The target is an anti-sigma factor antagonist from Fictibacillus.

Target sequence: MNLQINHHTIEQTHSLKLAGEVDAYTAPKLKEVLVPLTEKEGQEIIIDLSGIEYMDSTGLGIFVGALKSTKANNSSMKLRGMTERVRRIFEITGLTEVMDIENEVKGEAK

Starting minibinder sequence: NVDFENMTEADFDALAQYFRDVIFPGGFDLDDMAFKIMAYFVDVYFLKFDPERLDEELAREQLEKFLKLLEEYKNQ

This is the structural model for those sequences.
């Protein structure tokens, strides 16, 4: 159970590249980095999930909470690079309808 | 009544649609109880369909909790 987070900022755009798993054991690490960014006003947060092999409901909760916080602070959050396994969880829960997800057009042809 | 023992992924998708219809009527508004219900539902998916996490007895228990809470949420 491991999570690596690479964070860099260009102007008001924060890029987070995640690798590993997001679960109850790694969630605090993700929260410590992500939540403060969502509390800033006027920010764009881009989260690359291409290195995430597994995400459970604890991980989904962090992204739901982050989305709510960005909306409260006139910021935005975009997700990209989800594996099919991770995307499936967002689909069954309905989060694909509320999250701003890059590249979903190529997965909608069915 | 859900036939858990014969549940396919397509059956699960139908159940997922019912969950979304109860939780997201007319829009994006996910409260804490709705999220808890979602958490049980995600657990069922992994415990029933993920070979690395398969546990059908626990999946049945979590499904029962999910259905009970979802019905209570619907009736509020």
């Amino acid at each position: 159970m491991n999570l690596q987070i690479n964070h860099h900022t260009i102007e008001q755009t924060h890029s987070l590249k995640l690798a590993g798993e997001v679960d109850a054991y790694t969630a605090p690490k993700l929260k410590e980095v992500l939540v403060p960014l969502t509390e800033k006003e006027g920010q764009e947060i881009i989260i690359d999930l291409s290195g995430i092999e597994y995400m459970d409901s604890t991980g989904l909760g962090i992204f739901v909470g982050a989305l709510k916080s960005t909306k409260a602070n006139n910021s935005s959050m975009k997700l990209r690079g989800m594996t099919e396994r991770v995307r499936r969880i967002f689909e069954i829960t309905g989060l694909t309808e509320v999250m701003d997800i890059e590249n979903e057009v190529k997965g909608e042809a069915k | 009544n859900v036939d858990f023992e014969n549940m396919t992924e397509a059956d699960f998708d139908a159940l997922a649609q019912y969950f979304r219809d109860v939780i997201f009527p007319g829009g994006f508004d996910l409260d804490d109880m709705a999220f808890k219900i979602m958490a049980y539902f995600v657990d069922v998916y992994f415990l029933k369909f993920d070979p690395e996490r398969l546990d059908e007895e626990l999946a049945r228990e979590q499904l029962e909790k999910f259905l009970k809470l979802l019905e209570e949420y619907k009736n509020q």

All structures and binding effects described here are predicted by computation, and none has been measured.

## Mutant 1: R20N

In the starting design, the first lead, R20 on helix 1 hydrogen-bonds to the backbone of target E91 and I92 and lies against T93 and G94. The predicted outcome of R20N is a large loss of affinity. The mutant has no reliable bound pose, probably because asparagine is too short to reproduce arginine's hydrogen bonds and packing.

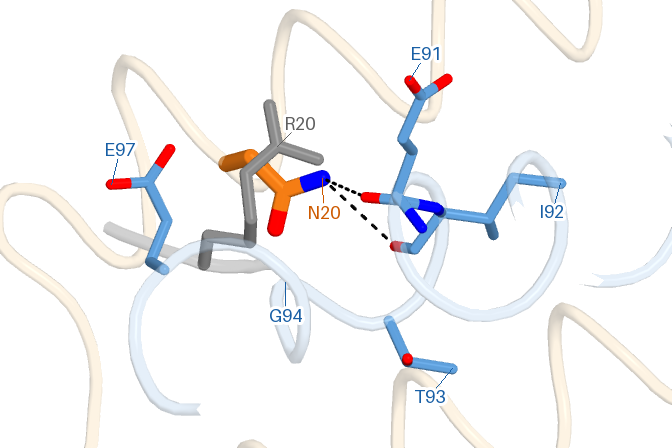
R20N near target E91, I92, T93 and G94, with the old side chain gray, the new one orange and target residues blue. Dashes in these pictures mark polar contacts in a single prediction; the text counts only contacts that most of the models share.

## Mutant 2: D13E

D13E lengthens an acidic side chain on binder helix 1 that forms a salt bridge with target R88. The computed binding verdict is steady, and the lead is unchanged. E13 keeps the bridge, suggesting that either acid can serve. Elsewhere, binder E9 loses its bridge to R88, while binder F24, V42 and R53 gain contacts with target G94, D56 and E21, respectively.

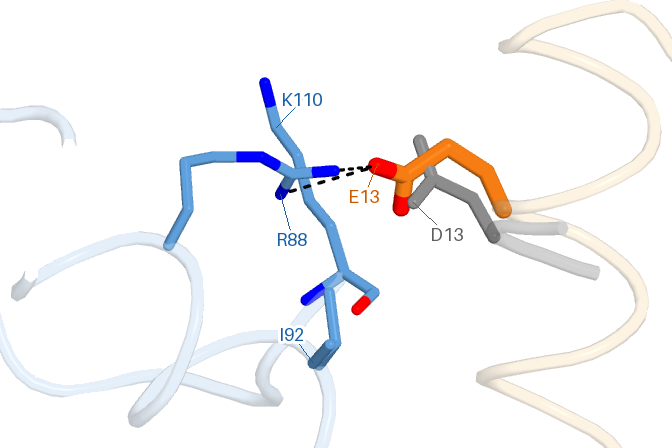
D13E with target R88, I92 and K110.

## Mutant 3: R20S+L30M

Serine replaces the arginine that engages target E91 to G94, and methionine replaces a loop leucine that grazes target K68. Predicted binding under R20S+L30M is severely impaired. The binder cannot be placed with confidence. Losing arginine's reach is the likely cause, as with R20N, and the separate effect of L30M is unknown.

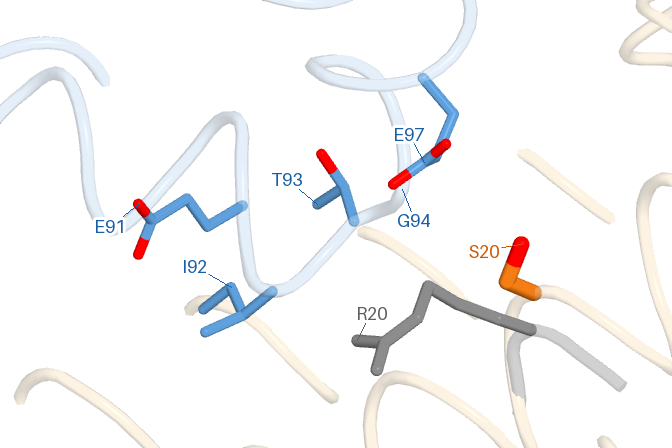
R20S beside target E91, I92, T93 and G94.

## Mutant 4: D13N+A39V

Binder D13 pairs with target R88, and A39 on helix 2 lightly touches target S57. For D13N+A39V, the modelled verdict is a large loss. Neutral N13 gives up the salt bridge, and V39 presses against S57. New contacts form with target S57, L60 and K68, but binder F19 and R20 stop packing against T93, and R20 against G94. Either the missing charge or a shift caused by the larger valine could be responsible.

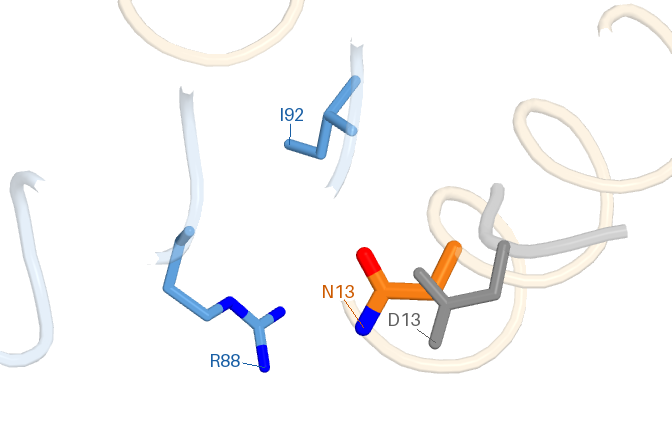
D13N with target R88 and I92.

## Mutant 5: Y45W

Y45W enlarges an aromatic residue on binder helix 2 that rests on target R88 and I92. It would seem that the edit leaves predicted affinity lower. W45 touches the same residues, so the contacts do not explain the decline, although the wider ring may fit less comfortably.

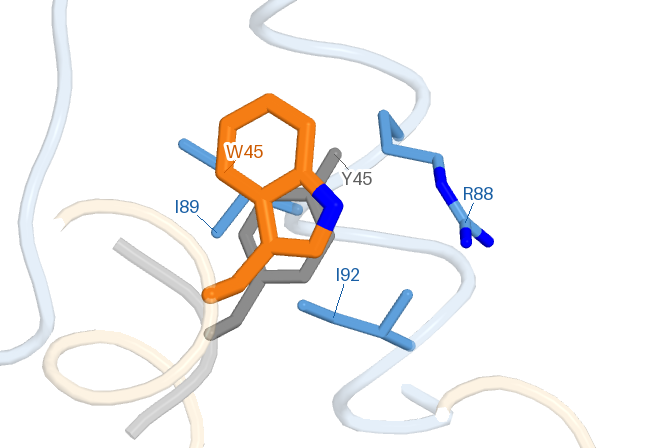
Y45W against target R88, I89 and I92.

## Mutant 6: V42T

V42, on binder helix 2, sits against target S57. The binder bearing V42T is predicted to underperform the current lead by a wide margin. No dependable complex emerges. Threonine has nearly the shape of valine, with a hydroxyl in place of a methyl, so the cost plausibly comes from burying a polar group.

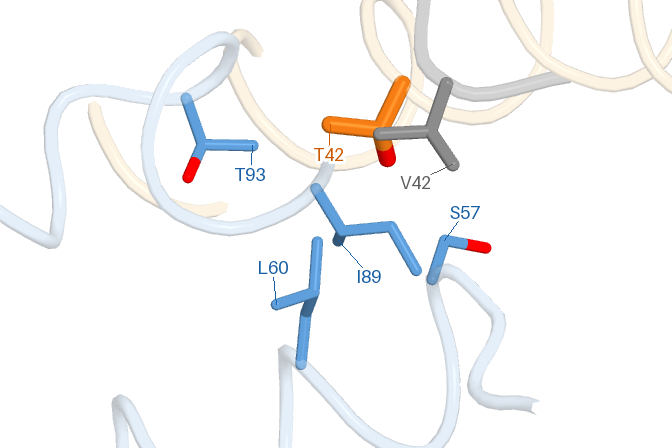
V42T among target S57, L60, I89 and T93.

## Mutant 7: F12E+E52K

F12 on binder helix 1 covers target I92, while loop residue E52 makes marginal contact with target R85. The predicted outcome of F12E+E52K is a large loss of affinity, and the binding mode becomes uncertain. One edit removes a hydrophobic partner of I92 and the other puts positive charge near an arginine. Either could contribute.

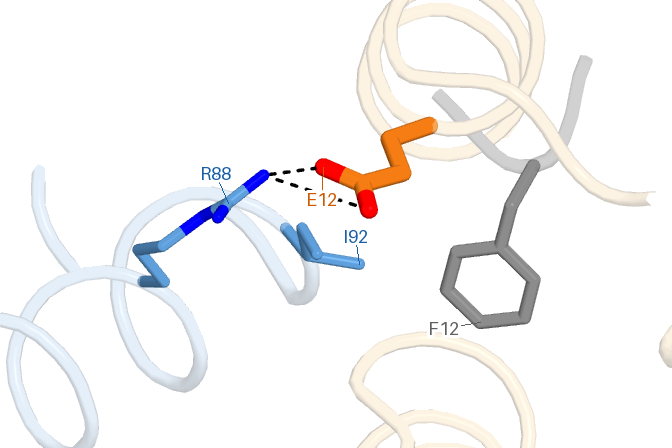
F12E near target R88 and I92.

## Mutant 8: F46K

F46 on binder helix 2 contacts target Y54 and I89. The computed binding verdict on F46K is much worse. No well-defined pose is found. Lysine presumably suits this site poorly because it brings a charge to largely nonpolar partners, with the positive target R85 also nearby.

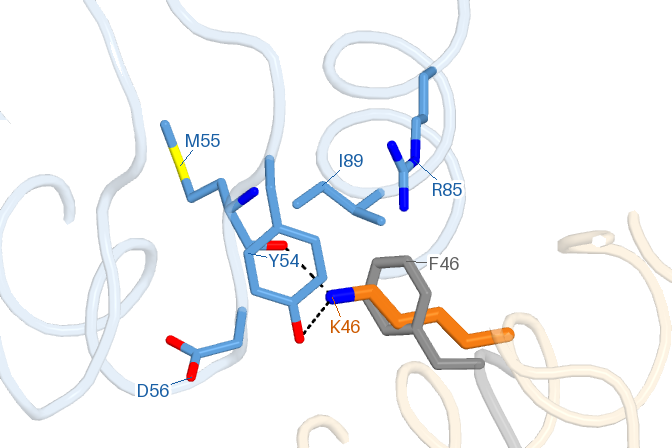
F46K with target Y54, D56, R85 and I89.

## Mutant 9: F46N+L54A

Asparagine replaces the ring that meets target Y54 and I89, and alanine replaces binder L54, a loop residue with no consistent target contact. Modelled binding under F46N+L54A is impaired. N46 retains Y54 and hydrogen-bonds to the backbone of target M55 but loses I89, while binder A54 only skims target Y54. Among other rearrangements, binder F19 and F28 release target T93 and V98. Reduced hydrophobic packing may outweigh the new contacts, though the edits cannot be separated.

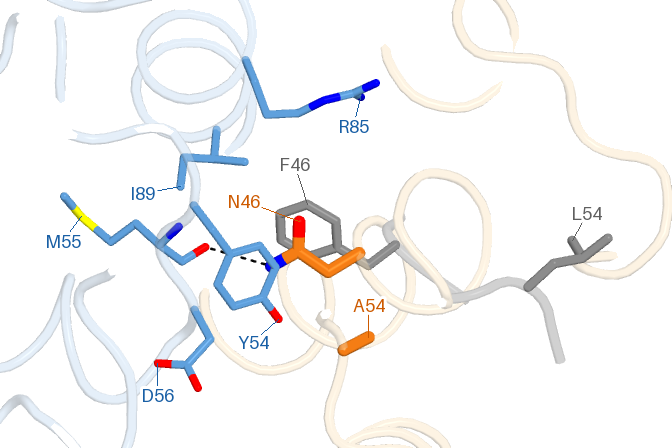
F46N+L54A with target Y54, M55, D56 and I89.

## Mutant 10: F24Y+F46L

F24 on binder helix 1 only brushes target T93 and G94, and F46 lies against target Y54 and I89. For F24Y+F46L, the predicted verdict is a gain, and this mutant becomes the current lead. Y24 hydrogen-bonds to the T93 backbone. L46 keeps both earlier partners and adds target D56, and binder R53 no longer sits close to the similarly charged target R85. The added hydroxyl, the aliphatic fit at position 46, or both may account for the gain.

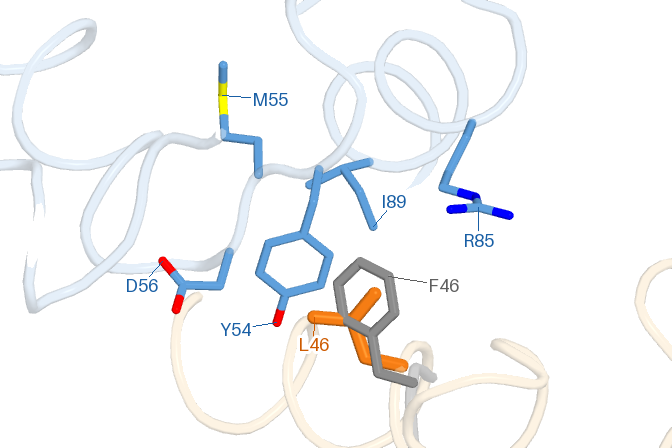
F46L with target Y54, M55, D56 and I89.

## Mutant 11: L30V+R53N

Both edits fall in binder loops. In the current lead, L30 touches target V64 and hydrogen-bonds through its backbone to target K68, while R53 lies against target Y54 and hydrogen-bonds to it. It would seem that L30V+R53N leaves predicted affinity far lower. V30 keeps the backbone bond but loses V64, and N53 makes no lasting contact. Both replacements appear too short to reach the former partners, and their shares of the loss are unresolved.

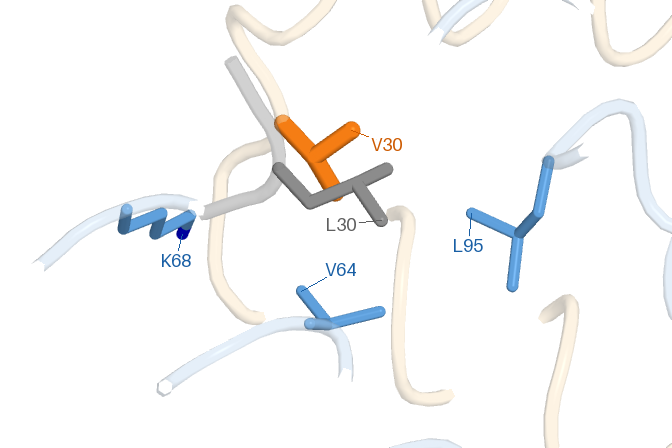
L30V near target V64, K68 and L95.

## Mutant 12: D43L+L46Y

On binder helix 2, D43 makes slight contact with target S57, and L46 meets target Y54, D56 and I89. The binder bearing D43L+L46Y is expected to fall far short of the current lead. It has no trustworthy pose to inspect. Tyrosine may be too long or too polar for position 46, but replacing the aspartate could also matter.

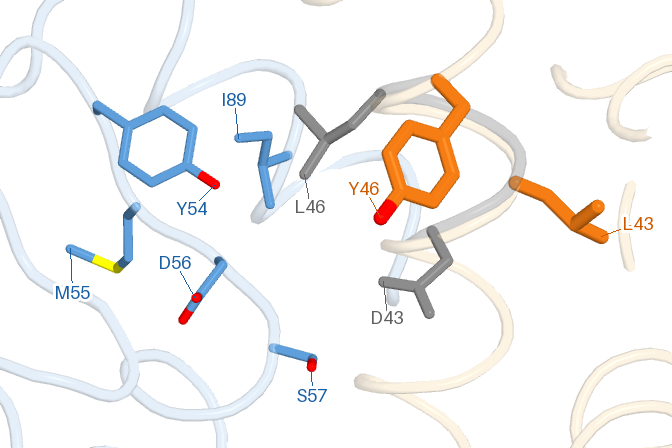
D43L+L46Y with target Y54, D56, S57 and I89.

## Mutant 13: F41D

F41 on helix 2 is one of the binder side chains gathered around target I92. The predicted outcome of F41D is a large loss of affinity, with no reliable placement on the target. A short, charged aspartate probably cannot shield the isoleucine as a phenyl ring does, and would be costly to bury beside it.

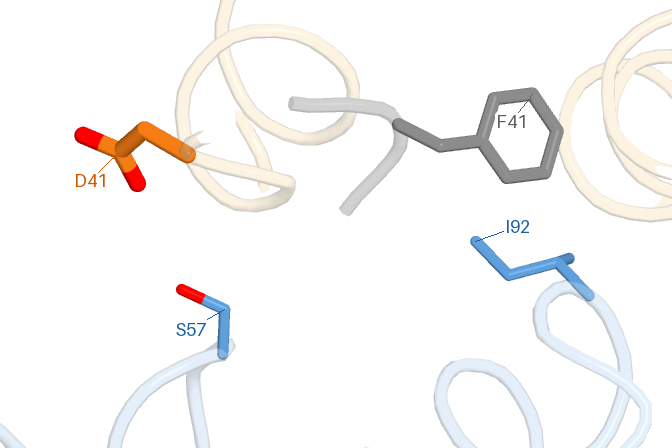
F41D, laid onto the earlier design's pose, with target S57 and I92.

## Mutant 14: L46I

L46I moves the branch point of the binder side chain that contacts target Y54, D56 and I89. The computed binding verdict is an improvement, and the edit joins F24Y in the current lead. I46 has the same partners. Binder F28 gains target L95, and R53 forms a salt bridge with target E21 while again approaching R85. Because size and hydrophobicity hardly change, a better shape match that slightly reseats the binder is a reasonable inference.

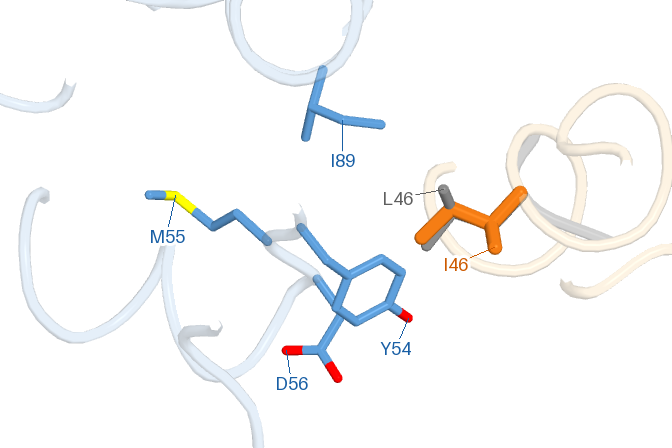
L46I with target Y54, M55, D56 and I89.

## Mutant 15: F28Y+V42N

Binder loop residue F28 rests on target L95 and V98, and V42 now contacts target D56, S57 and I89. Predicted binding under F28Y+V42N is strongly impaired. Y28 keeps V98 but exchanges L95 for target G94 and E97, while N42 leaves its former partners for target L60. The result agrees with V42T in suggesting that position 42 tolerates polarity poorly, although F28Y may share the cost.

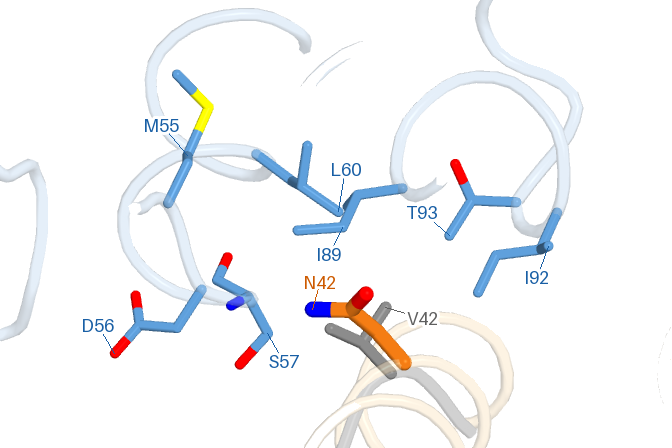
V42N among target D56, S57, L60 and I89.

## Mutant 16: R20D

Binder R20 still hydrogen-bonds to the backbone of target E91 and I92 and lies along T93 and G94. For the charge reversal R20D, the modelled verdict is a large loss. D20 only grazes I92 to G94, and a new contact between binder F28 and target K68 does not compensate. The likely reason is that aspartate is short and cannot donate hydrogen bonds to backbone carbonyls.

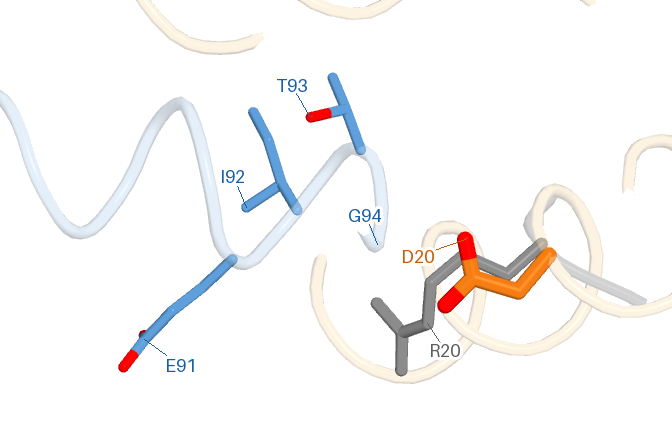
R20D beside target E91, I92, T93 and G94.

## Mutant 17: L30Q

In the current lead, loop residue L30 holds target K68 through a backbone hydrogen bond. It would seem that L30Q leaves computed affinity lower. Q30 leans against K68, but the hydrogen bond is gone. The polar side chain may alter how the loop sits, which would let a side-chain edit disrupt a main-chain interaction.

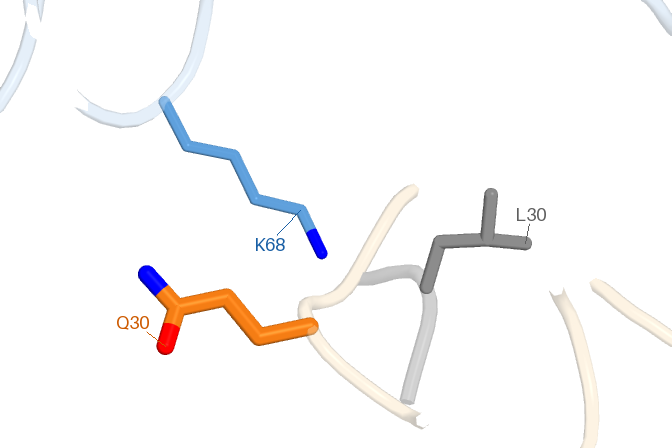
L30Q with target K68, the old binder laid onto the new pose.

## Mutant 18: F35M

F35 on binder helix 2 lies over G61 in a target helix. The binder bearing F35M is predicted to outperform the current lead and replaces it. M35 contacts target V64 instead. Binder Y24 gains packing against target T93 and G94, and F28 trades target L95 for L67. The slimmer, flexible methionine may follow the helix surface better than a rigid ring and let its neighbors settle.

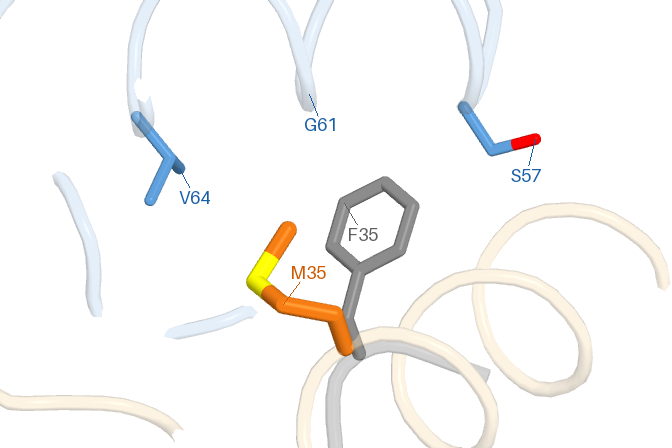
F35M with target S57, G61 and V64.

## Mutant 19: R20Y

R20Y puts an aromatic ring in place of the binder arginine that bonds to the backbone of target E91 and I92 and covers T93 and G94. The predicted outcome is a loss of affinity, so the lead stands. Y20 retains only G94, while binder M38 gains target L95. Tyrosine's bulk seems to preserve some packing without replacing arginine's hydrogen bonds.

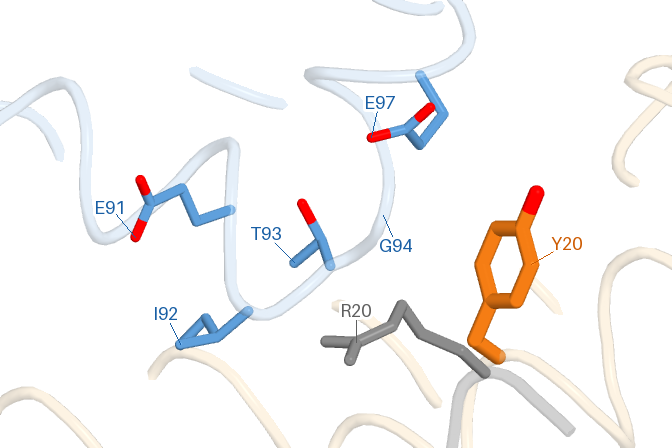
R20Y beside target E91, I92, T93 and G94.

## Final design and target preferences

The best design is mutant 18, which differs from the start by F24Y+F35M+F46I and is predicted to bind far better.

Final sequence: NVDFENMTEADFDALAQYFRDVIYPGGFDLDDMAMKIMAYFVDVYILKFDPERLDEELAREQLEKFLKLLEEYKNQ

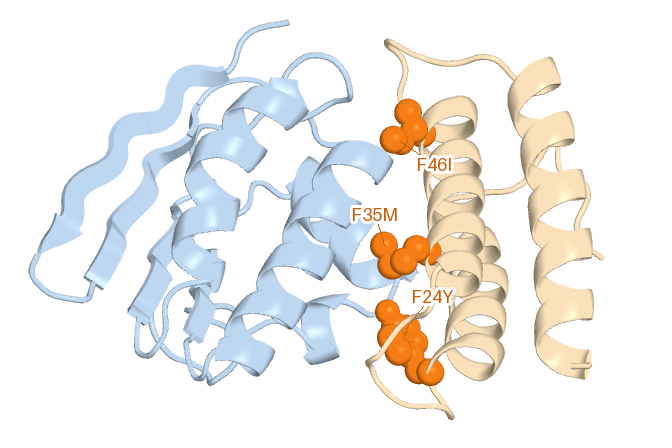
The whole final complex, with the target pale blue, the binder pale orange and side chains that differ from the start as orange spheres.

The predictions favor a largely hydrophobic face over target I89, I92 and T93, supplied by binder F12, A16 and F19 on helix 1 and M38, F41, V42, Y45 and I46 on helix 2. Shape appears to matter more than bulk. Isoleucine is preferred at position 46, valine at 42 and tyrosine over tryptophan at 45, while methionine does better than phenylalanine at 35, next to target V64.

They also favor long side chains that can hydrogen-bond to the target backbone from E91 to T93. Binder R20 outranks every replacement tried, and Y24 adds a bond to T93, though its benefit is not isolated. Around this core, binder E9 and D13 pair with target R88, D50 and E52 with R85, and D29 with K68. In the loop between helices 1 and 2, F28 covers target V64, L67, K68 and V98, and L30 keeps a backbone bond to K68.

The predictions argue against replacing binder R20, placing charge at 41 or 46, or introducing polar side chains at 30 or 42. Combined edits suggest, less firmly, keeping the ring at 12, the acids at 13 and 52, and the long side chain at 53.